# A helical minibinder against a bacterial DUF192 protein

The target was a bacterial DUF192 domain-containing protein, and the binder was a 67-residue minibinder. All structures and binding effects described here were computed rather than measured, and they may be mistaken.

Target sequence: MIGTPRLYHTTSGACLAERLEIANTAWTRLCGLMFRRALAQGHALWIRPCNGVHTFWMRFAIDVVYLDREMRIVKLIENLRPFRLTMPQRAARSVIELPAHTIVQTGIQLGDQLRAVREGA

Starting binder sequence: DEERRRRLRRKILILLAMVLGIYLLMKAIAIEEGNEEALEWVKRKFVEEFPEGLKQIVEAAEEDEEQ

The target's site comprised a helical part (A26, W27, L30, C31) and loops carrying M34, F35, H54, F56, W57, R59 and the stretch from R81 to L85. The binder met it with two helices. Each variant was made from the working design, the best so far, and compared with it.

## 1. L15F and A60S

Binder L15, in helix 1, rested on target F56, while binder A60, in helix 2, grazed target P82, F83 and R84. The pair was predicted to be unfavorable for binding and was dropped. No reliable pose emerged, and neither substitution could be singled out.

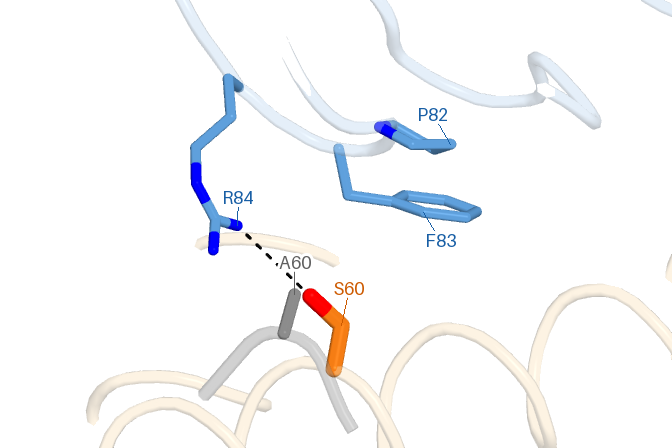
A60S beside target P82, F83 and R84, with the old side chain gray, the new one orange and target residues blue. The close-ups each come from a single predicted structure, whose polar contacts are dashed; some don't hold up in repeat predictions, and the text doesn't count them.

## 2. A60E and D64K

In helix 2, binder A60 lay at the edge of target P82, F83 and R84, and binder D64 formed a salt bridge with that arginine. Had these substitutions gone ahead, the working design would have remained by far the better predicted binder, so they were discarded. The variant could not be placed confidently. Lysine may have repelled target R84, but its effect was not isolated.

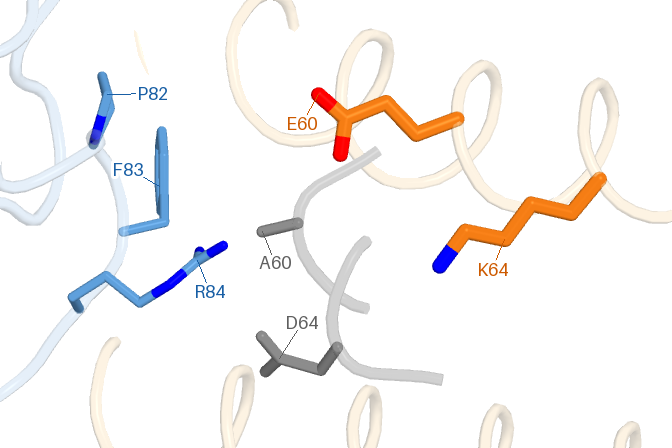
A60E and D64K laid onto the earlier design's pose, with target P82, F83 and R84.

## 3. E49N

Binder E49, in helix 2, lay against target F35 and W57 and formed a salt bridge with target R59. Next to the working design, this variant was predicted to bind better, and it was kept. Asparagine retained both aromatic contacts and hydrogen-bonded to the arginine. A shorter, neutral side chain may have been cheaper to shield from water beside the rings.

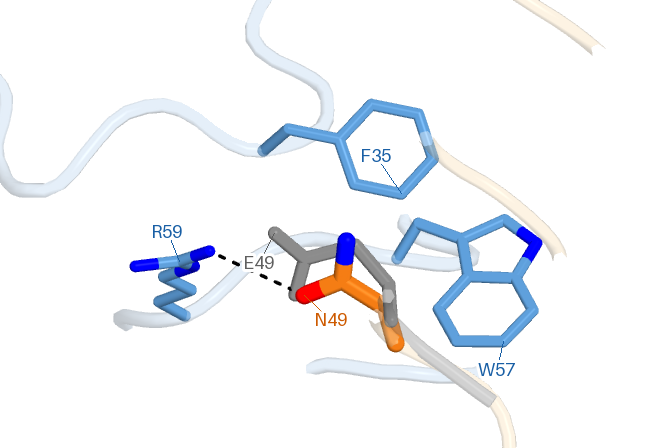
E49N with target F35, W57 and R59.

## 4. G53A

Binder G53, in helix 2, only brushed target W57 and F83. The computed verdict was a loss, and glycine stayed. Alanine pressed against both rings, the backbone of binder V19 hydrogen-bonded to target W57, and binder V42 met target W27. However, binder F46 lost target M34 and F35, and binder D64 lost its salt bridge. The added methyl group probably shifted how the helices sat.

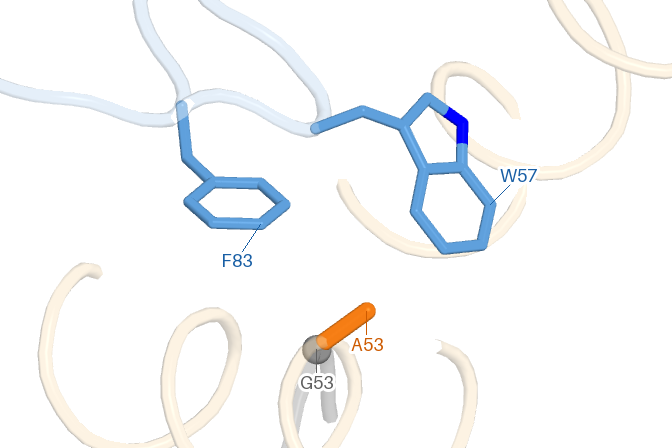
G53A with target W57 and F83.

## 5. E59K

Binder E59, in helix 2, had no lasting contact with the target. After E59K, the predicted affinity was higher, and the substitution was carried forward. Lysine also lacked a steady partner, so contacts did not explain the gain.

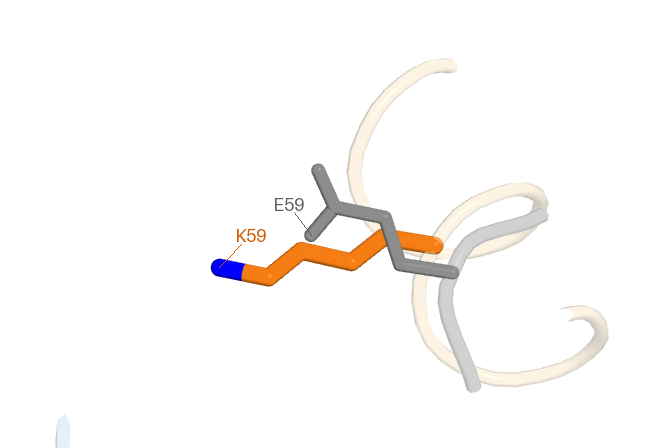
E59K, with no target residue near enough to be drawn.

## 6. M26Y

Binder M26, in helix 1, nestled among target W27, L30, C31 and M34. The modelled interface after M26Y was plausibly far less stable, and methionine stayed. No dependable pose was found. A rigid, hydroxyl-bearing ring may not have fitted the nonpolar space that flexible methionine occupied.

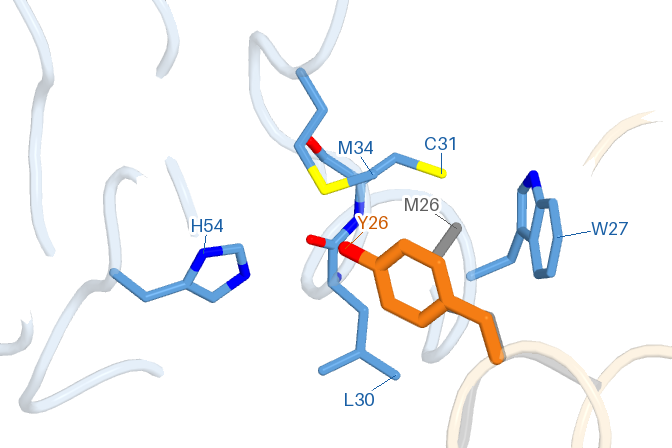
M26Y with target W27, L30, C31, M34 and H54.

## 7. A60S

Binder A60, lightly touching target P82, F83 and R84, was now changed alone. The substitution was predicted to be unfavorable and was set aside. Serine lay against target F83 and hydrogen-bonded to its backbone and to target R84. Those bonds may not have repaid the cost of stripping water from the hydroxyl.

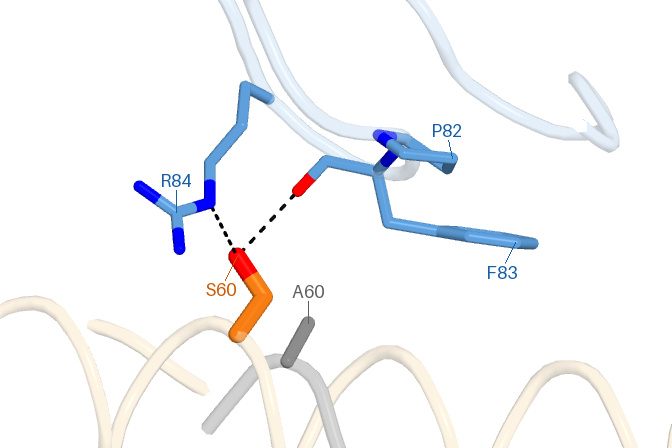
A60S with target P82, F83 and R84.

## 8. A38K and V42A

In helix 2, binder A38 rested on target W27, which binder V42 scarcely reached. With both substitutions made, the working design was predicted to be outperformed, and the variant replaced it. Each position kept its relation to that ring, while binder M26 and W41 lost target C31 and binder F46 lost target M34. Lysine can lie favorably along an aromatic face, but the contacts showed no clear reason for the gain, and neither substitution could take sole credit.

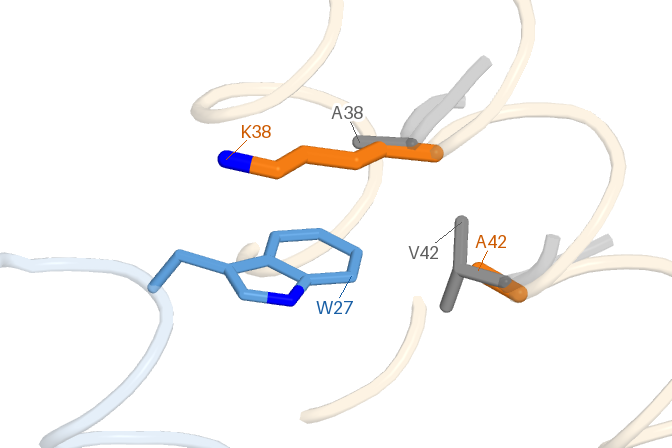
A38K and V42A with target W27.

## 9. V19E

Binder V19, in helix 1, touched target F56, W57 and F83. The variant was predicted to bind about as well as the working design, which was retained. Glutamate kept the first two rings and lost the third. Its methylene groups may have supplied enough of the packing.

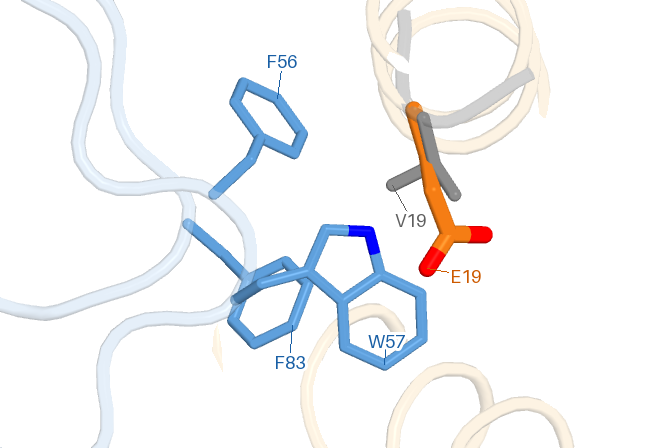
V19E with target F56, W57 and F83.

## 10. E63F

Binder E63, in helix 2, formed salt bridges with target R81 and R84. The computed verdict was roughly neutral, and glutamate stayed. Phenylalanine gave up both bridges and lay against target R81. Contact between ring and arginine perhaps offset the lost charge pairs.

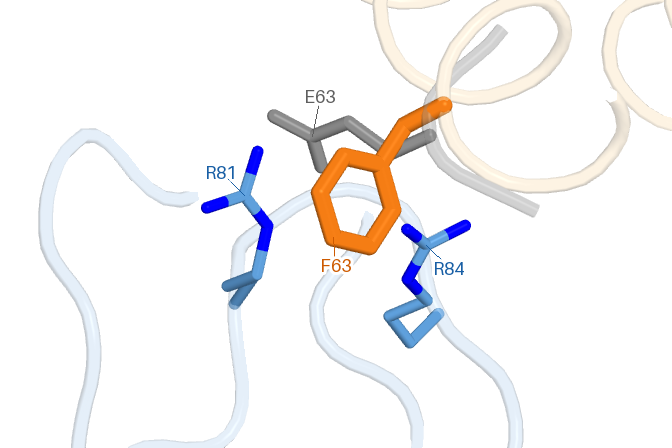
E63F with target R81 and R84.

## 11. A30Q

Binder A30, in helix 1, grazed target W27. After A30Q, the expected affinity was lower, and the variant was dropped. Glutamine made fuller contact with the ring, but possibly at the price of confining a flexible, polar side chain.

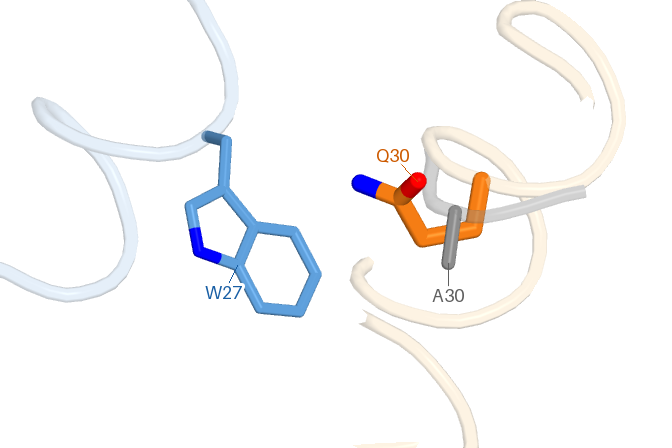
A30Q with target W27.

## 12. M18D

Binder M18, in helix 1, lay against target F56 and L85. The modelled interface after M18D was plausibly about as stable as before, and methionine was retained. Aspartate kept target F56 but lost target L85, while binder I22 gained target L30, which may have compensated.

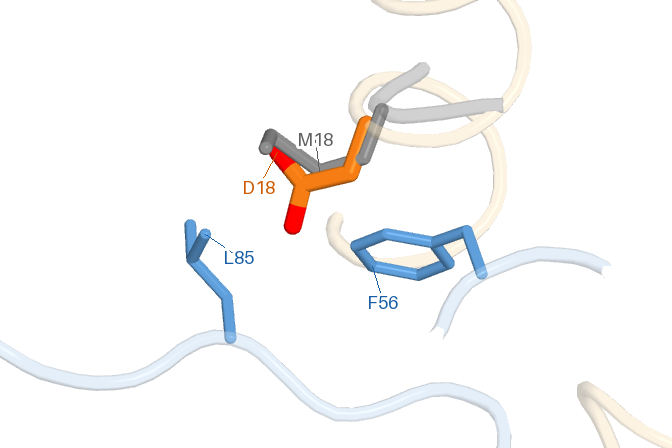
M18D with target F56 and L85.

## 13. K38I

Binder K38, introduced in variant 8, rested on target W27. K38I was predicted to be unfavorable, so lysine remained. Isoleucine touched the same ring, leaving the loss unexplained by contacts alone. Lysine's charge or its greater helix-forming tendency may have mattered.

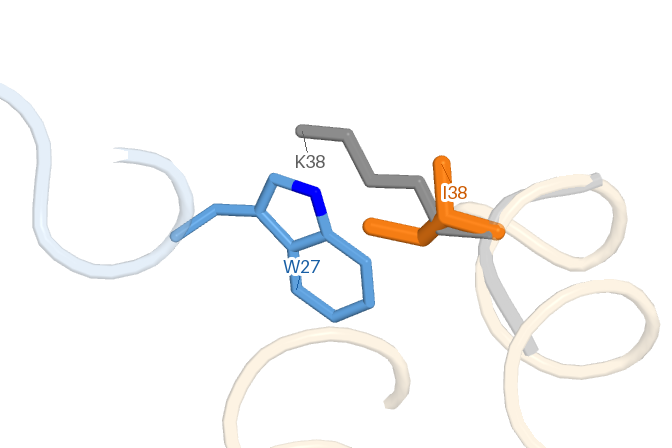
K38I with target W27.

## 14. I22Q

Binder I22, in helix 1, sat against target M34, H54 and F56. Had I22Q gone ahead, the working design would have been much the better predicted binder, and isoleucine stayed. Glutamine touched target L30 and M34 and hydrogen-bonded to target H54 and W57, but left target F56. Polar bonds were apparently a poor exchange for nonpolar packing here.

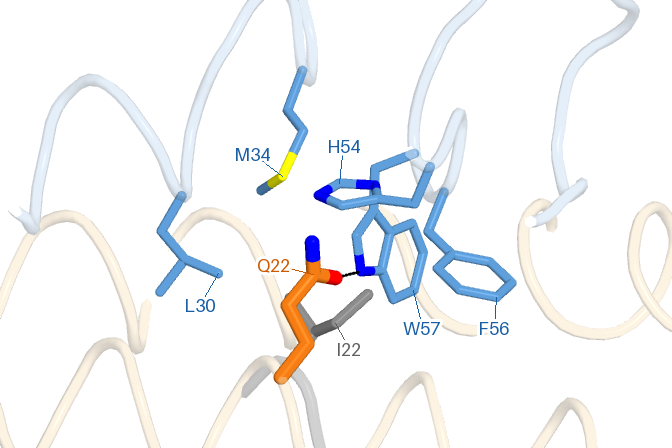
I22Q with target L30, M34, H54, F56 and W57.

## 15. E33V

Binder E33, in helix 1, only skimmed target W27. Next to the working design, the variant was predicted to bind about equally well, and it was not adopted. Valine found no steady partner, suggesting a peripheral position. Elsewhere, binder F46 regained target M34 and binder V19 lost target F83.

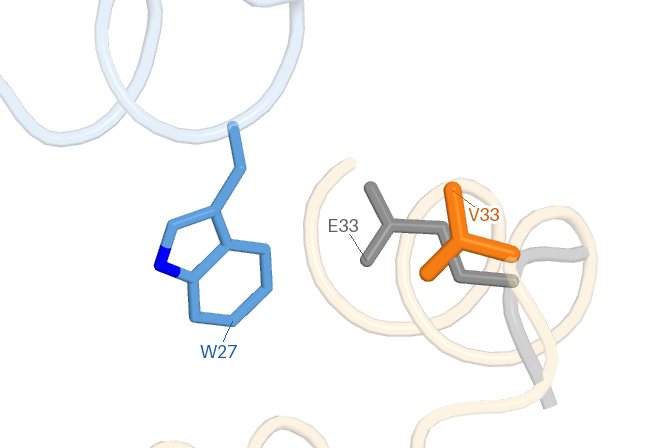
E33V with target W27.

## 16. V19L

Binder V19 still lay among target F56, W57 and F83. The computed verdict on leucine was about neutral, and valine stayed. Leucine kept all three contacts, while binder K45 came near the like-charged target R59. Together with V19E, this suggested a tolerant position.

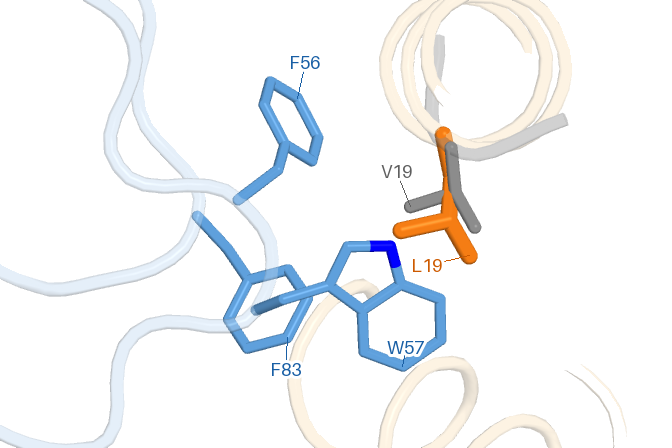
V19L with target F56, W57 and F83.

## 17. L15K

Binder L15, in helix 1, rested on target F56. After L15K, the predicted affinity was higher, and the substitution was kept. Lysine preserved that contact and hydrogen-bonded to the backbone of target F83, while the backbone of binder A60 gained a hydrogen bond to target R84. These bonds presumably outweighed placing lysine near that arginine's positive charge.

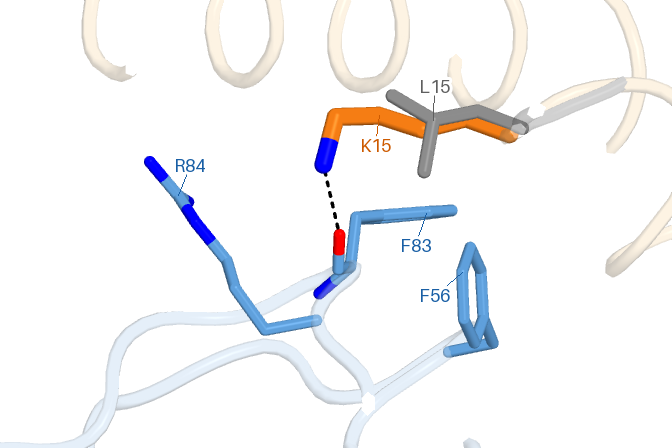
L15K with target F56, F83 and R84.

## The final design and the target's preferences

Variant 17 was the best overall, carrying L15K, A38K, V42A, E49N and E59K. It was predicted to bind far better than the starting design, with a confidently modelled interface.

Final binder sequence: DEERRRRLRRKILIKLAMVLGIYLLMKAIAIEEGNEEKLEWAKRKFVENFPEGLKQIVKAAEEDEEQ

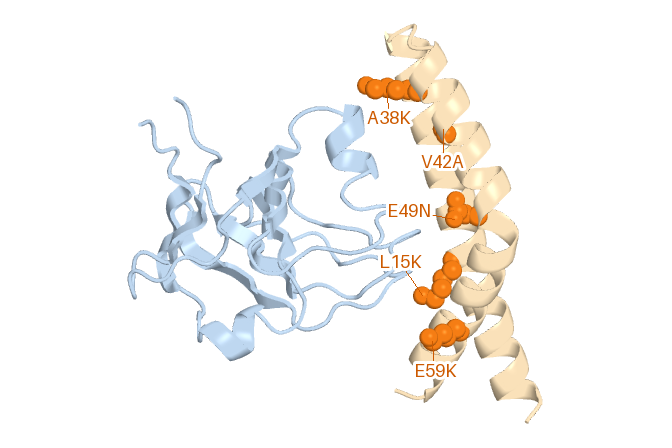
The final complex, with the target pale blue, the binder pale orange and side chains that differ from the start as orange spheres.

The predictions favored a nonpolar center, with binder I22 against target M34, H54 and F56, and binder M26 against target W27, L30 and M34. Glutamine at 22 and tyrosine at 26 were the costliest single substitutions. Binder I29, W41, F46, F50 and I57 also covered the target's aromatic rings, although they were never varied.

Around that center, the predictions favored particular polar side chains on the binder: lysine at 15 to reach the backbone of target F83, asparagine at 49 beside target R59, and lysine at 38, adopted together with alanine at 42, against target W27. Lysine at 59 helped without a steady contact. Binder positions 18, 19, 33 and 63 tolerated the substitutions tried.

The predictions also favored keeping binder A30, G53 and A60 small and, less certainly, keeping binder D64 acidic opposite target R84. They argued against enlarging these small residues merely to add contacts, since extra packing or hydrogen bonds there came with weaker predicted binding.